# Interface edits in a nanobody designed against guanylate kinase

An arginine on a target loop stands out at this site, meeting a tyrosine, an asparagine and an aspartate of the starting nanobody (VHH). The target is guanylate kinase from an Acidobacteriota bacterium. Every structure and binding outcome described here is computed rather than measured.

Target sequence: MEKANLFIVTAPSGAGKTTLLKRLLRDIDNLIFSVSYTTRPPRDGERHGRDYFFSTVKEFKELRDRGEFLEWAEVHGNYYATSRSFVMSHIKKGIDVVLDIDVAGAEQVRQKMKDALSIFIVPPSLEALRERLVNRNKDTTEVIERRLANASSELKMARDFNFILVNDDLDRCYANLKSVFLVSRLKKEQTVRKIQRMIENYS

Starting binder: QVQLVESGGGLVQPRGSLRLSCAASGFGYTVPGISWYRQAPGKEREMVSTIIFFLNSTNYSDSVKGRFTISRDNAKNTVYLHMNSLKPEDTAVYYCNALRRFFDPWGQGTQVTVSS

Here is the predicted structure of the unmutated complex.
């Protein structure tokens, strides 16, 4: 069984990450989105096992204490985590896994899984990001300024990522994102294992 | 992309049984799980049962709990809905649907009719 890739996709709010991930998961076979654990109650339309594994705080802490999480964080009073066994079970089956997590989560995963492939998606400028956040008309000015400050801090962390993609044009950024996933399947270590299986089956 | 095909529907007497099948194509299941939904004439589509593969867990709506069982055959890439003690109110088109983040297309479904 050939080991698949773990991908981390990180972006500041408003950089277009959700749209890009929706398109990627539609277009690429043999890729699964990692379902996060959360202690937040489900919102209307969210489904257990699809959007999150919804848990109590008690259940979450028990899983954490057992070492079940590759990364976890508290965000706005709720816990979020990535399941180690979910990720590892799919990778061992040859299924690529994509994580949608923040820079702090990405750092935790990189420390535990050196072979993880990290992708940071950036807006073309902070001014462009401001414009996108204002045009969504969902947040107050105070909230938008806080998001911009957070984005600036996150951009400093982009240097630690394997790939940095600029989302100045959605179609071009998507083409680049898809290329990272597809080319990563062609890495020599994985290709050698495929060839070895062919050799073993021939004789 | 996983494609799912429902089958196994039909006409059945009250208190009868049916087994519905949800067959996956391609690499088998590259999704966290499968849900069965149903839609009766003039009603909204409603969840019937869900199986989450990773957690090996099942869930049922109150209206079918104790009568329906959802299961998976890994060898055949198929999820089943075993329906027992069928009632006229179970008459509906039954759909299986992948627990896929962001995109969740409906298939053609399979008709189950319980005679009144």
């Amino acid at each position: 069984m050939e080991k698949a890739n773990l991908f981390i996709v990180t972006a500041p709010s408003g950089a277009g990450k959700t749209t890009l991930l929706k398109r990627l998961l539609r277009d690429i076979d043999n890729l699964i989105f990692s379902v996060s654990y959360t202690t937040r109650p489900p919102r209307d339309g969210e489904r257990h096992g699809r959007d999150y594994f919804f848990s109590t705080v008690k259940e979450f802490k028990e899983l954490r204490d057992r070492g079940e999480f590759l990364e976890w964080a508290e965000v706005h009073g709720n816990y979020y985590a990535t399941s180690r066994s979910f990720v590892m079970s799919h990778i061992k089956k040859g299924i690529d896994v994509v994580l949608d997590i923040d820079v702090a989560g990405a750092e935790q995963v990189r420390q535990k899984m050196k072979d993880a492939l990290s992708i940071f998606i950036v807006p073309p400028s902070l001014e462009a990001l401001r414009e996108r956040l204002v045009n969504r008309n969902k947040d107050t000015t105070e909230v938008i300024e806080r998001r911009l400050a957070n984005a600036s801090s996150e951009l400093k962390m982009a240097r630690d990522f394997n790939f940095i993609l600029v989302n100045d044009d959605l179609d071009r950024c998507y083409a680049n994102l898809k290329s990272v996933f597809l080319v990563s399947r062609l890495k020599k270590e994985q290709t050698v294992r495929k060839i070895q299986r062919m050799i073993e089956n021939y004789s | 992309q996983v494609q799912l095909v429902e089958s196994g529907g039909g006409l059945v007497q009250p208190r009868g049984s049916l087994r519905l099948s949800c067959a996956a194509s391609g690499f088998g299941y590259t999704v966290p799980g499968i849900s069965w939904y149903r839609q009766a004439p003039g009603k909204e589509r409603e969840m019937v049962s869900t199986i989450i593969f990773f957690l090996n867990s099942t869930n049922y709506s109150d209206s079918v709990k104790g009568r329906f069982t959802i299961s998976r055959d890994n060898a055949k890439n198929t999820v089943y809905l075993h329906m027992n003690s069928l009632k006229p109110e179970d008459t509906a088109v039954y759909y299986c649907n992948a627990l896929r983040r962001f995109f969740d297309p409906w298939g053609q479904g399979t008709q189950v009719t319980v005679s009144s």

Numbering is sequential along each chain and follows no antibody scheme. Each trial edits the reference, the best binder so far, and is compared with it.

## CDR3 and the neighbouring CDR2 contacts

Trial 1 makes Phe102Met in CDR3, where the ring lies against target Thr18, Leu21, Lys22 and Leu25 on a helix and Phe33 on a strand. The variant is predicted to bind far less strongly. Methionine misses target Thr18 and Leu21, and CDR2 contacts rearrange, suggesting that the ring fills this largely nonpolar pocket more fully.

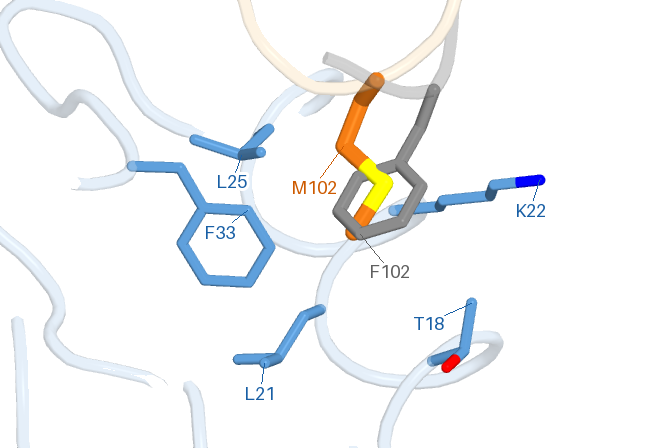
Phe102Met, with the old side chain gray, the new one orange, and target Thr18, Leu21, Lys22, Leu25 and Phe33 blue. Only one of the repeated predictions is pictured each time, with dashes for its possible hydrogen bonds; the text follows the consensus of the predictions, so the two can differ.

Trial 2, Arg101Tyr, replaces a CDR3 residue that touches target Phe33 and forms a salt bridge with Asp51. After this edit, the binder is expected to bind more loosely. Tyrosine keeps only the Phe33 contact, which binder Phe102 loses. The missing charge pair is a likely cause.

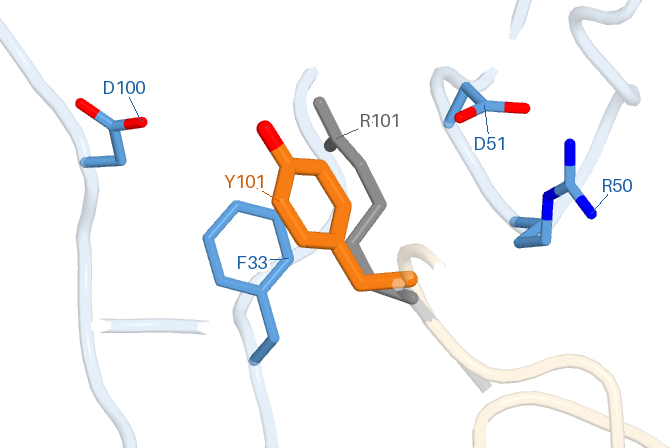
Arg101Tyr beside target Phe33, Arg50, Asp51 and Asp100.

Trial 3 combines Ile52Tyr in CDR2 with Asn97Trp in CDR3. The isoleucine rests on target His48 and Gly49, and the asparagine hydrogen-bonds to target Arg47. The variant's modelled grip loosens greatly. Tyrosine keeps the same partners, while tryptophan lies against target Arg47 and Arg50 without the hydrogen bond. Added bulk may suit this loop poorly, but neither edit is isolated.

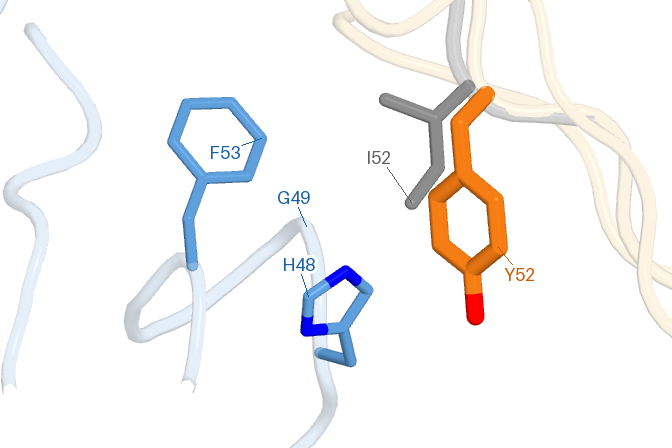
Ile52Tyr beside target His48, Gly49 and Phe53.

Trial 4 makes Leu99Arg at a CDR3 position touching target Gly49 and Arg50. Carrying it, the binder is predicted to bind far worse than the reference. No reliable pose emerges, so repulsion from target Arg47 and Arg50 is only a possible explanation.

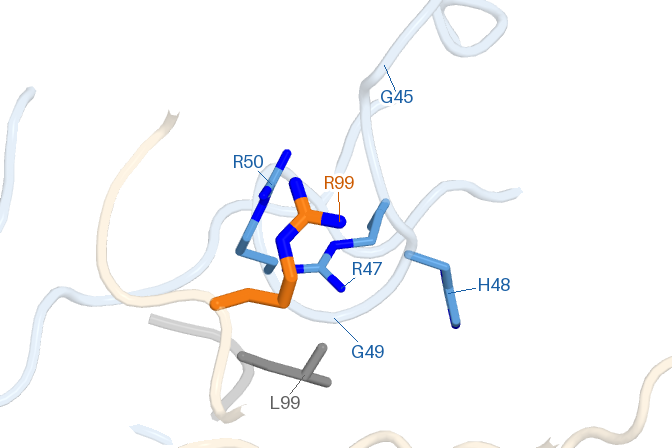
Leu99Arg laid onto the earlier design's pose, with target Gly45, Arg47, His48, Gly49 and Arg50.

## CDR1 and the aromatic patch facing CDR2

Trial 5, Tyr29Gly, removes a CDR1 ring that only grazes target Ile95. The variant is predicted to bind more strongly and becomes the reference. Glycine lightly touches target Ile32, His90 and Ile95, while binder Phe54 gains packing with target Ser83 and binder Asp104 with target Arg50. Losing a bulky, little-used side chain may let the binder settle closer.

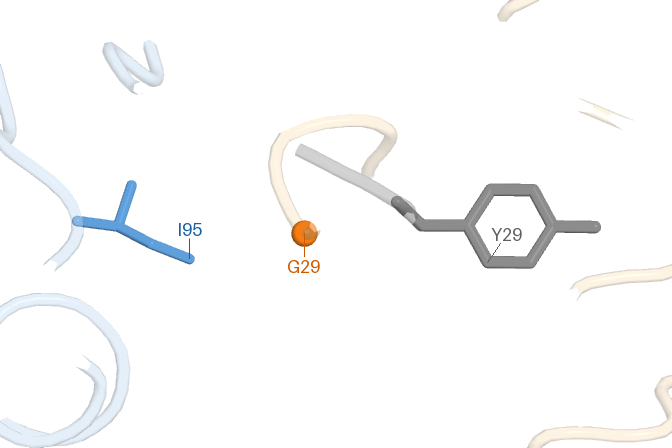
Tyr29Gly beside target Ile95.

Trial 6 pairs Phe54Met in CDR2 with Ala98Pro in CDR3. The phenylalanine sits among target Phe53, Ser83, Ser85 and Phe86, and the alanine just reaches target Arg47. After these edits, the binder is expected to bind much more loosely. It cannot be placed with confidence. Lost aromatic packing, a backbone constrained by proline, or both could be responsible.

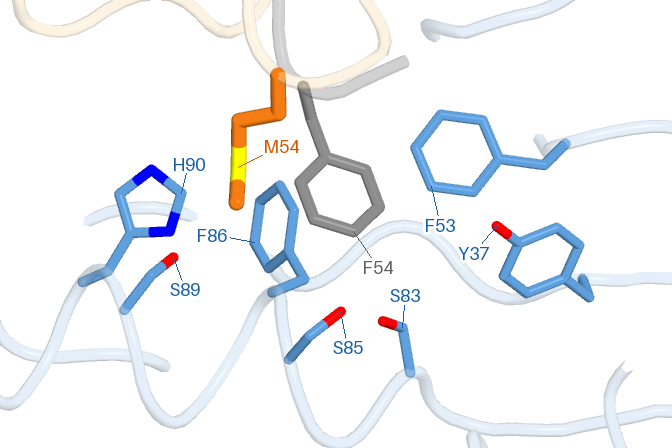
Phe54Met laid onto the earlier design's pose, with target residues including Phe53, Ser83, Ser85 and Phe86.

Trial 7 combines Gly28Phe in CDR1 with Ser57Thr in CDR2, at positions with no stable target contact. The variant's computed grip tightens, and both edits are carried forward. Neither new residue engages the target steadily, but binder Phe27 now meets target Asp29 and Asn30, and the backbone of binder Gln1 hydrogen-bonds to that aspartate. The effect appears indirect and cannot be assigned to either edit.

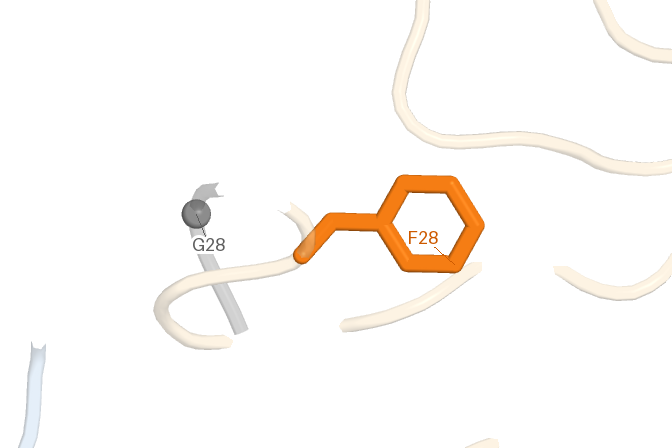
Gly28Phe, with no target residue close enough to be drawn.

Trial 8, Phe54Asn, puts a small amide in place of the ring that contacts target Phe53, Ser83, Ser85 and Phe86. Carrying it, the binder is predicted to bind far worse than the reference. The pose shifts: asparagine hydrogen-bonds to target His90 and touches Lys93, and the contacts gained in trial 7 disappear. The new polar bond apparently cannot replace the ring's packing.

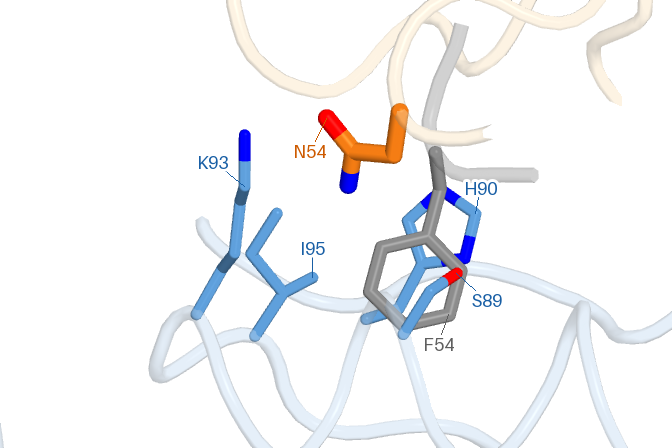
Phe54Asn, with the old binder laid onto the new pose near target Ser89, His90, Lys93 and Ile95.

## CDR3 along the target helix

Trial 9 makes Phe103Asp, where the CDR3 ring leans on target Arg26. The variant is predicted to bind about as strongly, and the reference stays. Aspartate still touches Arg26, although binder Arg100 loses its bond to target Leu31 and binder Arg101 its packing with target Arg50. An aromatic ring seems unnecessary here.

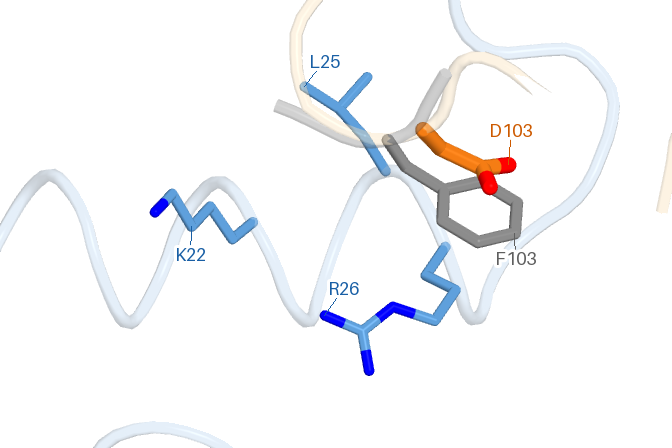
Phe103Asp beside target Lys22, Leu25 and Arg26.

Trial 10 combines Phe102Tyr and Phe103His, changing the rings that occupy the helix-side pocket and touch target Arg26, respectively. After these edits, the binder is expected to bind more loosely. Histidine keeps the Arg26 contact, but tyrosine retains only target Lys22 and Leu25, and target Arg47 exchanges binder Tyr37 and Asn97 for Thr50. The pocket may accommodate a hydroxyl poorly, though the two edits are not separated.

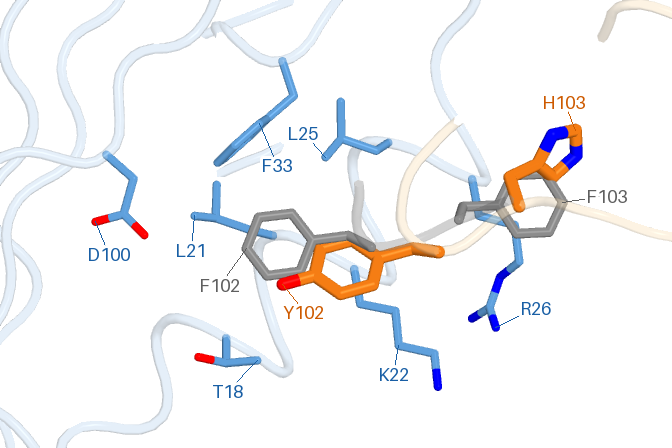
Phe102Tyr and Phe103His beside target Thr18, Leu21, Lys22, Leu25, Arg26, Phe33 and Asp100.

Trial 11, Arg100Ser, shortens a CDR3 side chain that hydrogen-bonds to the backbone of target Leu25 and Leu31. The variant's modelled grip loosens. Serine merely brushes target Arg50, and binder Arg101 loses its bond to the backbone of target Asp51. Serine probably lacks the reach to bridge the two leucines.

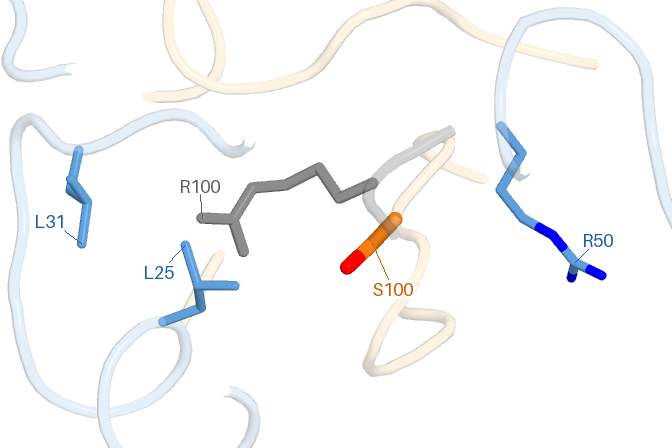
Arg100Ser with target Leu25, Leu31 and Arg50.

Trial 12, Arg100Gly, removes the same side chain from between target Leu25 and Leu31. Carrying it, the binder is predicted to bind far worse than the reference. Binder Gly100 and Arg101 form backbone-to-backbone bonds with target Gly49 and Arg50, respectively. These apparently do not replace the arginine's bonds, and glycine's flexibility may add to the cost.

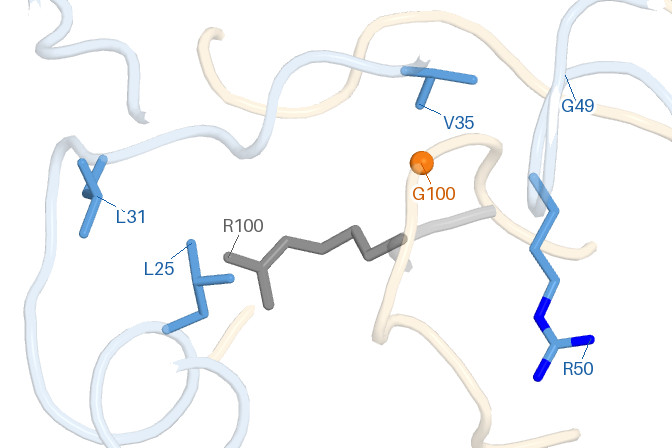
Arg100Gly with target Leu25, Leu31, Val35, Gly49 and Arg50.

## The CDR1 and CDR2 face

Trial 13 makes Thr30Ser in CDR1, where threonine rests against target Asn30 and Leu31. The variant is predicted to bind less strongly. Serine only skims target Leu31 and Ile32, and CDR3 loses contacts with target Leu31 and Arg50. The threonine methyl group may supply packing that helps seat both loops.

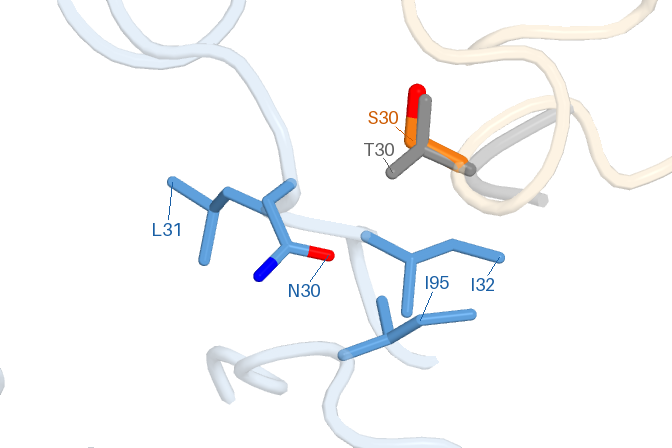
Thr30Ser beside target Asn30, Leu31, Ile32 and Ile95.

Trial 14, Phe54Arg, brings a charge to the position facing target Phe53, Ser83, Ser85 and Phe86. After this edit, the binder is expected to bind much more loosely. There is no dependable pose to inspect, but the result fits the preference for an aromatic ring suggested by trials 6 and 8.

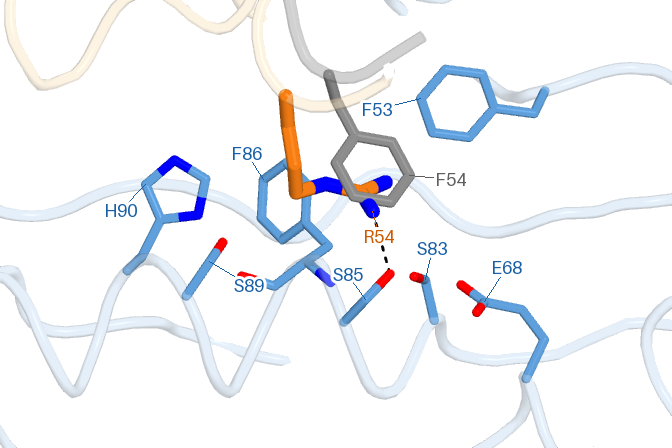
Phe54Arg with target Phe53, Glu68, Ser83, Ser85, Phe86, Ser89 and His90.

Trial 15 makes Pro32Asn in CDR1, where proline contacts target Ile32. The variant's computed grip tightens, and it becomes the reference. Asparagine hydrogen-bonds to the backbone of target Gly49, with no changes in contacts elsewhere. Its amide offers a donor that proline lacks, plausibly tying CDR1 to a loop already held by CDR2 and CDR3.

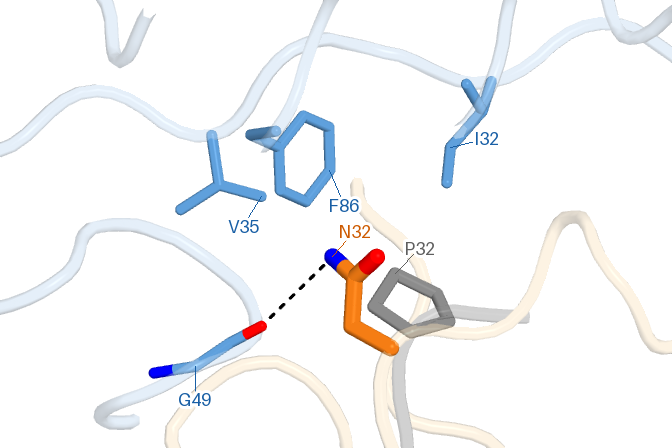
Pro32Asn beside target Ile32, Val35, Gly49 and Phe86.

## CDR3 at the pocket and the basic loop

Trial 16, Phe102Ser, replaces the ring lying among target Thr18, Leu21, Lys22, Leu25 and Phe33. Carrying it, the binder is predicted to bind worse than the reference. Serine keeps only Lys22 and Leu25, and binder Arg101 loses its salt bridge with target Asp51. An underfilled pocket is again the likely reason. The contacts do not explain why methionine costs more, although that comparison uses a different reference.

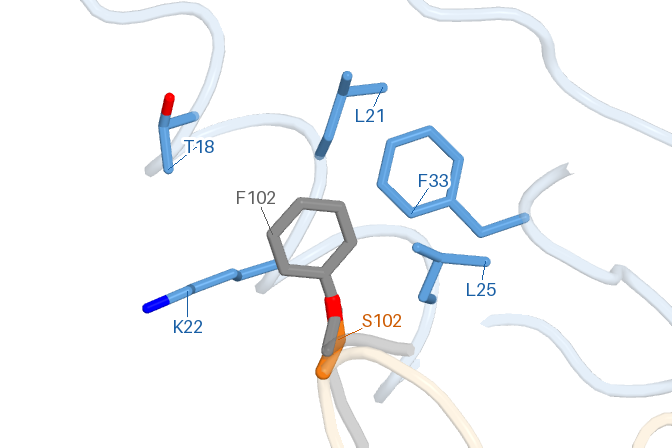
Phe102Ser beside target Thr18, Leu21, Lys22, Leu25 and Phe33.

Trial 17 makes Asp104Leu in CDR3, where aspartate forms salt bridges with target Arg47 and Arg50. The variant is predicted to bind less strongly. Leucine finds no lasting contact, and hydrogen bonds from binder Asn97 to target Arg47 and from binder Arg100 to target Leu25 are lost. A nonpolar side chain presumably cannot stand in for the charge that pairs with both target arginines.

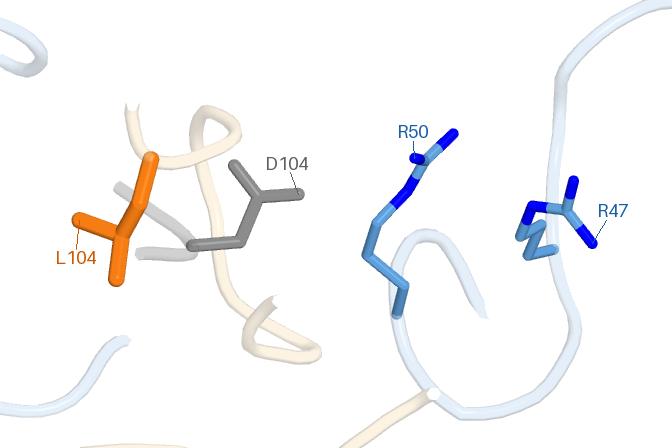
Asp104Leu beside target Arg47 and Arg50.

## The whole interface

The best design comes from trial 15 and carries Gly28Phe, Tyr29Gly, Pro32Asn and Ser57Thr. It is predicted to bind far better than the starting binder, and its interface is modelled with confidence.

Final binder: QVQLVESGGGLVQPRGSLRLSCAASGFFGTVNGISWYRQAPGKEREMVSTIIFFLNTTNYSDSVKGRFTISRDNAKNTVYLHMNSLKPEDTAVYYCNALRRFFDPWGQGTQVTVSS

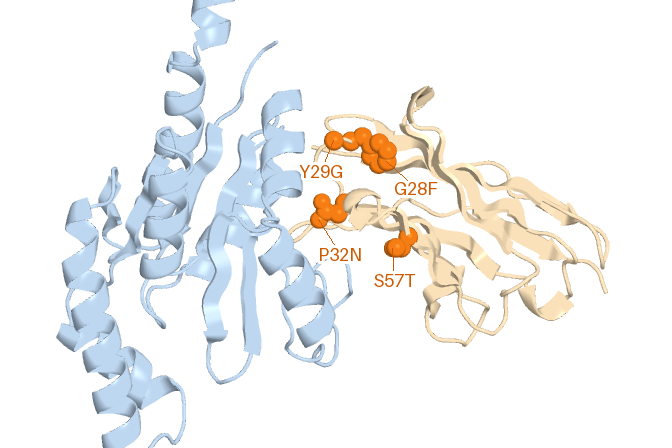
The final complex, with the target pale blue, the binder pale orange and the side chains that differ from the start as orange spheres.

The predictions favor two phenylalanine anchors on the binder: Phe54 against target Phe53 and Phe86, and Phe102 between the target helix and Phe33. They also favor complementary charges, with binder Arg101 at target Asp51 and binder Asp104 at target Arg47 and Arg50. The target backbone is best met by side-chain donors, namely binder Arg100 for target Leu25 and Leu31, and binder Asn32 for target Gly49. In CDR1, glycine is preferred to tyrosine at position 29 and threonine to serine at 30. Binder Phe28 and Thr57 are supported only as a pair, while position 103 accepts aspartate about as well as phenylalanine.

The predictions argue against replacing either anchor ring, shortening binder Arg100, removing the salt bridges, or exchanging binder Leu99 for a positive charge beside the target's basic loop. Enlarging binder Ile52 and Asn97 together against that loop is also disfavored.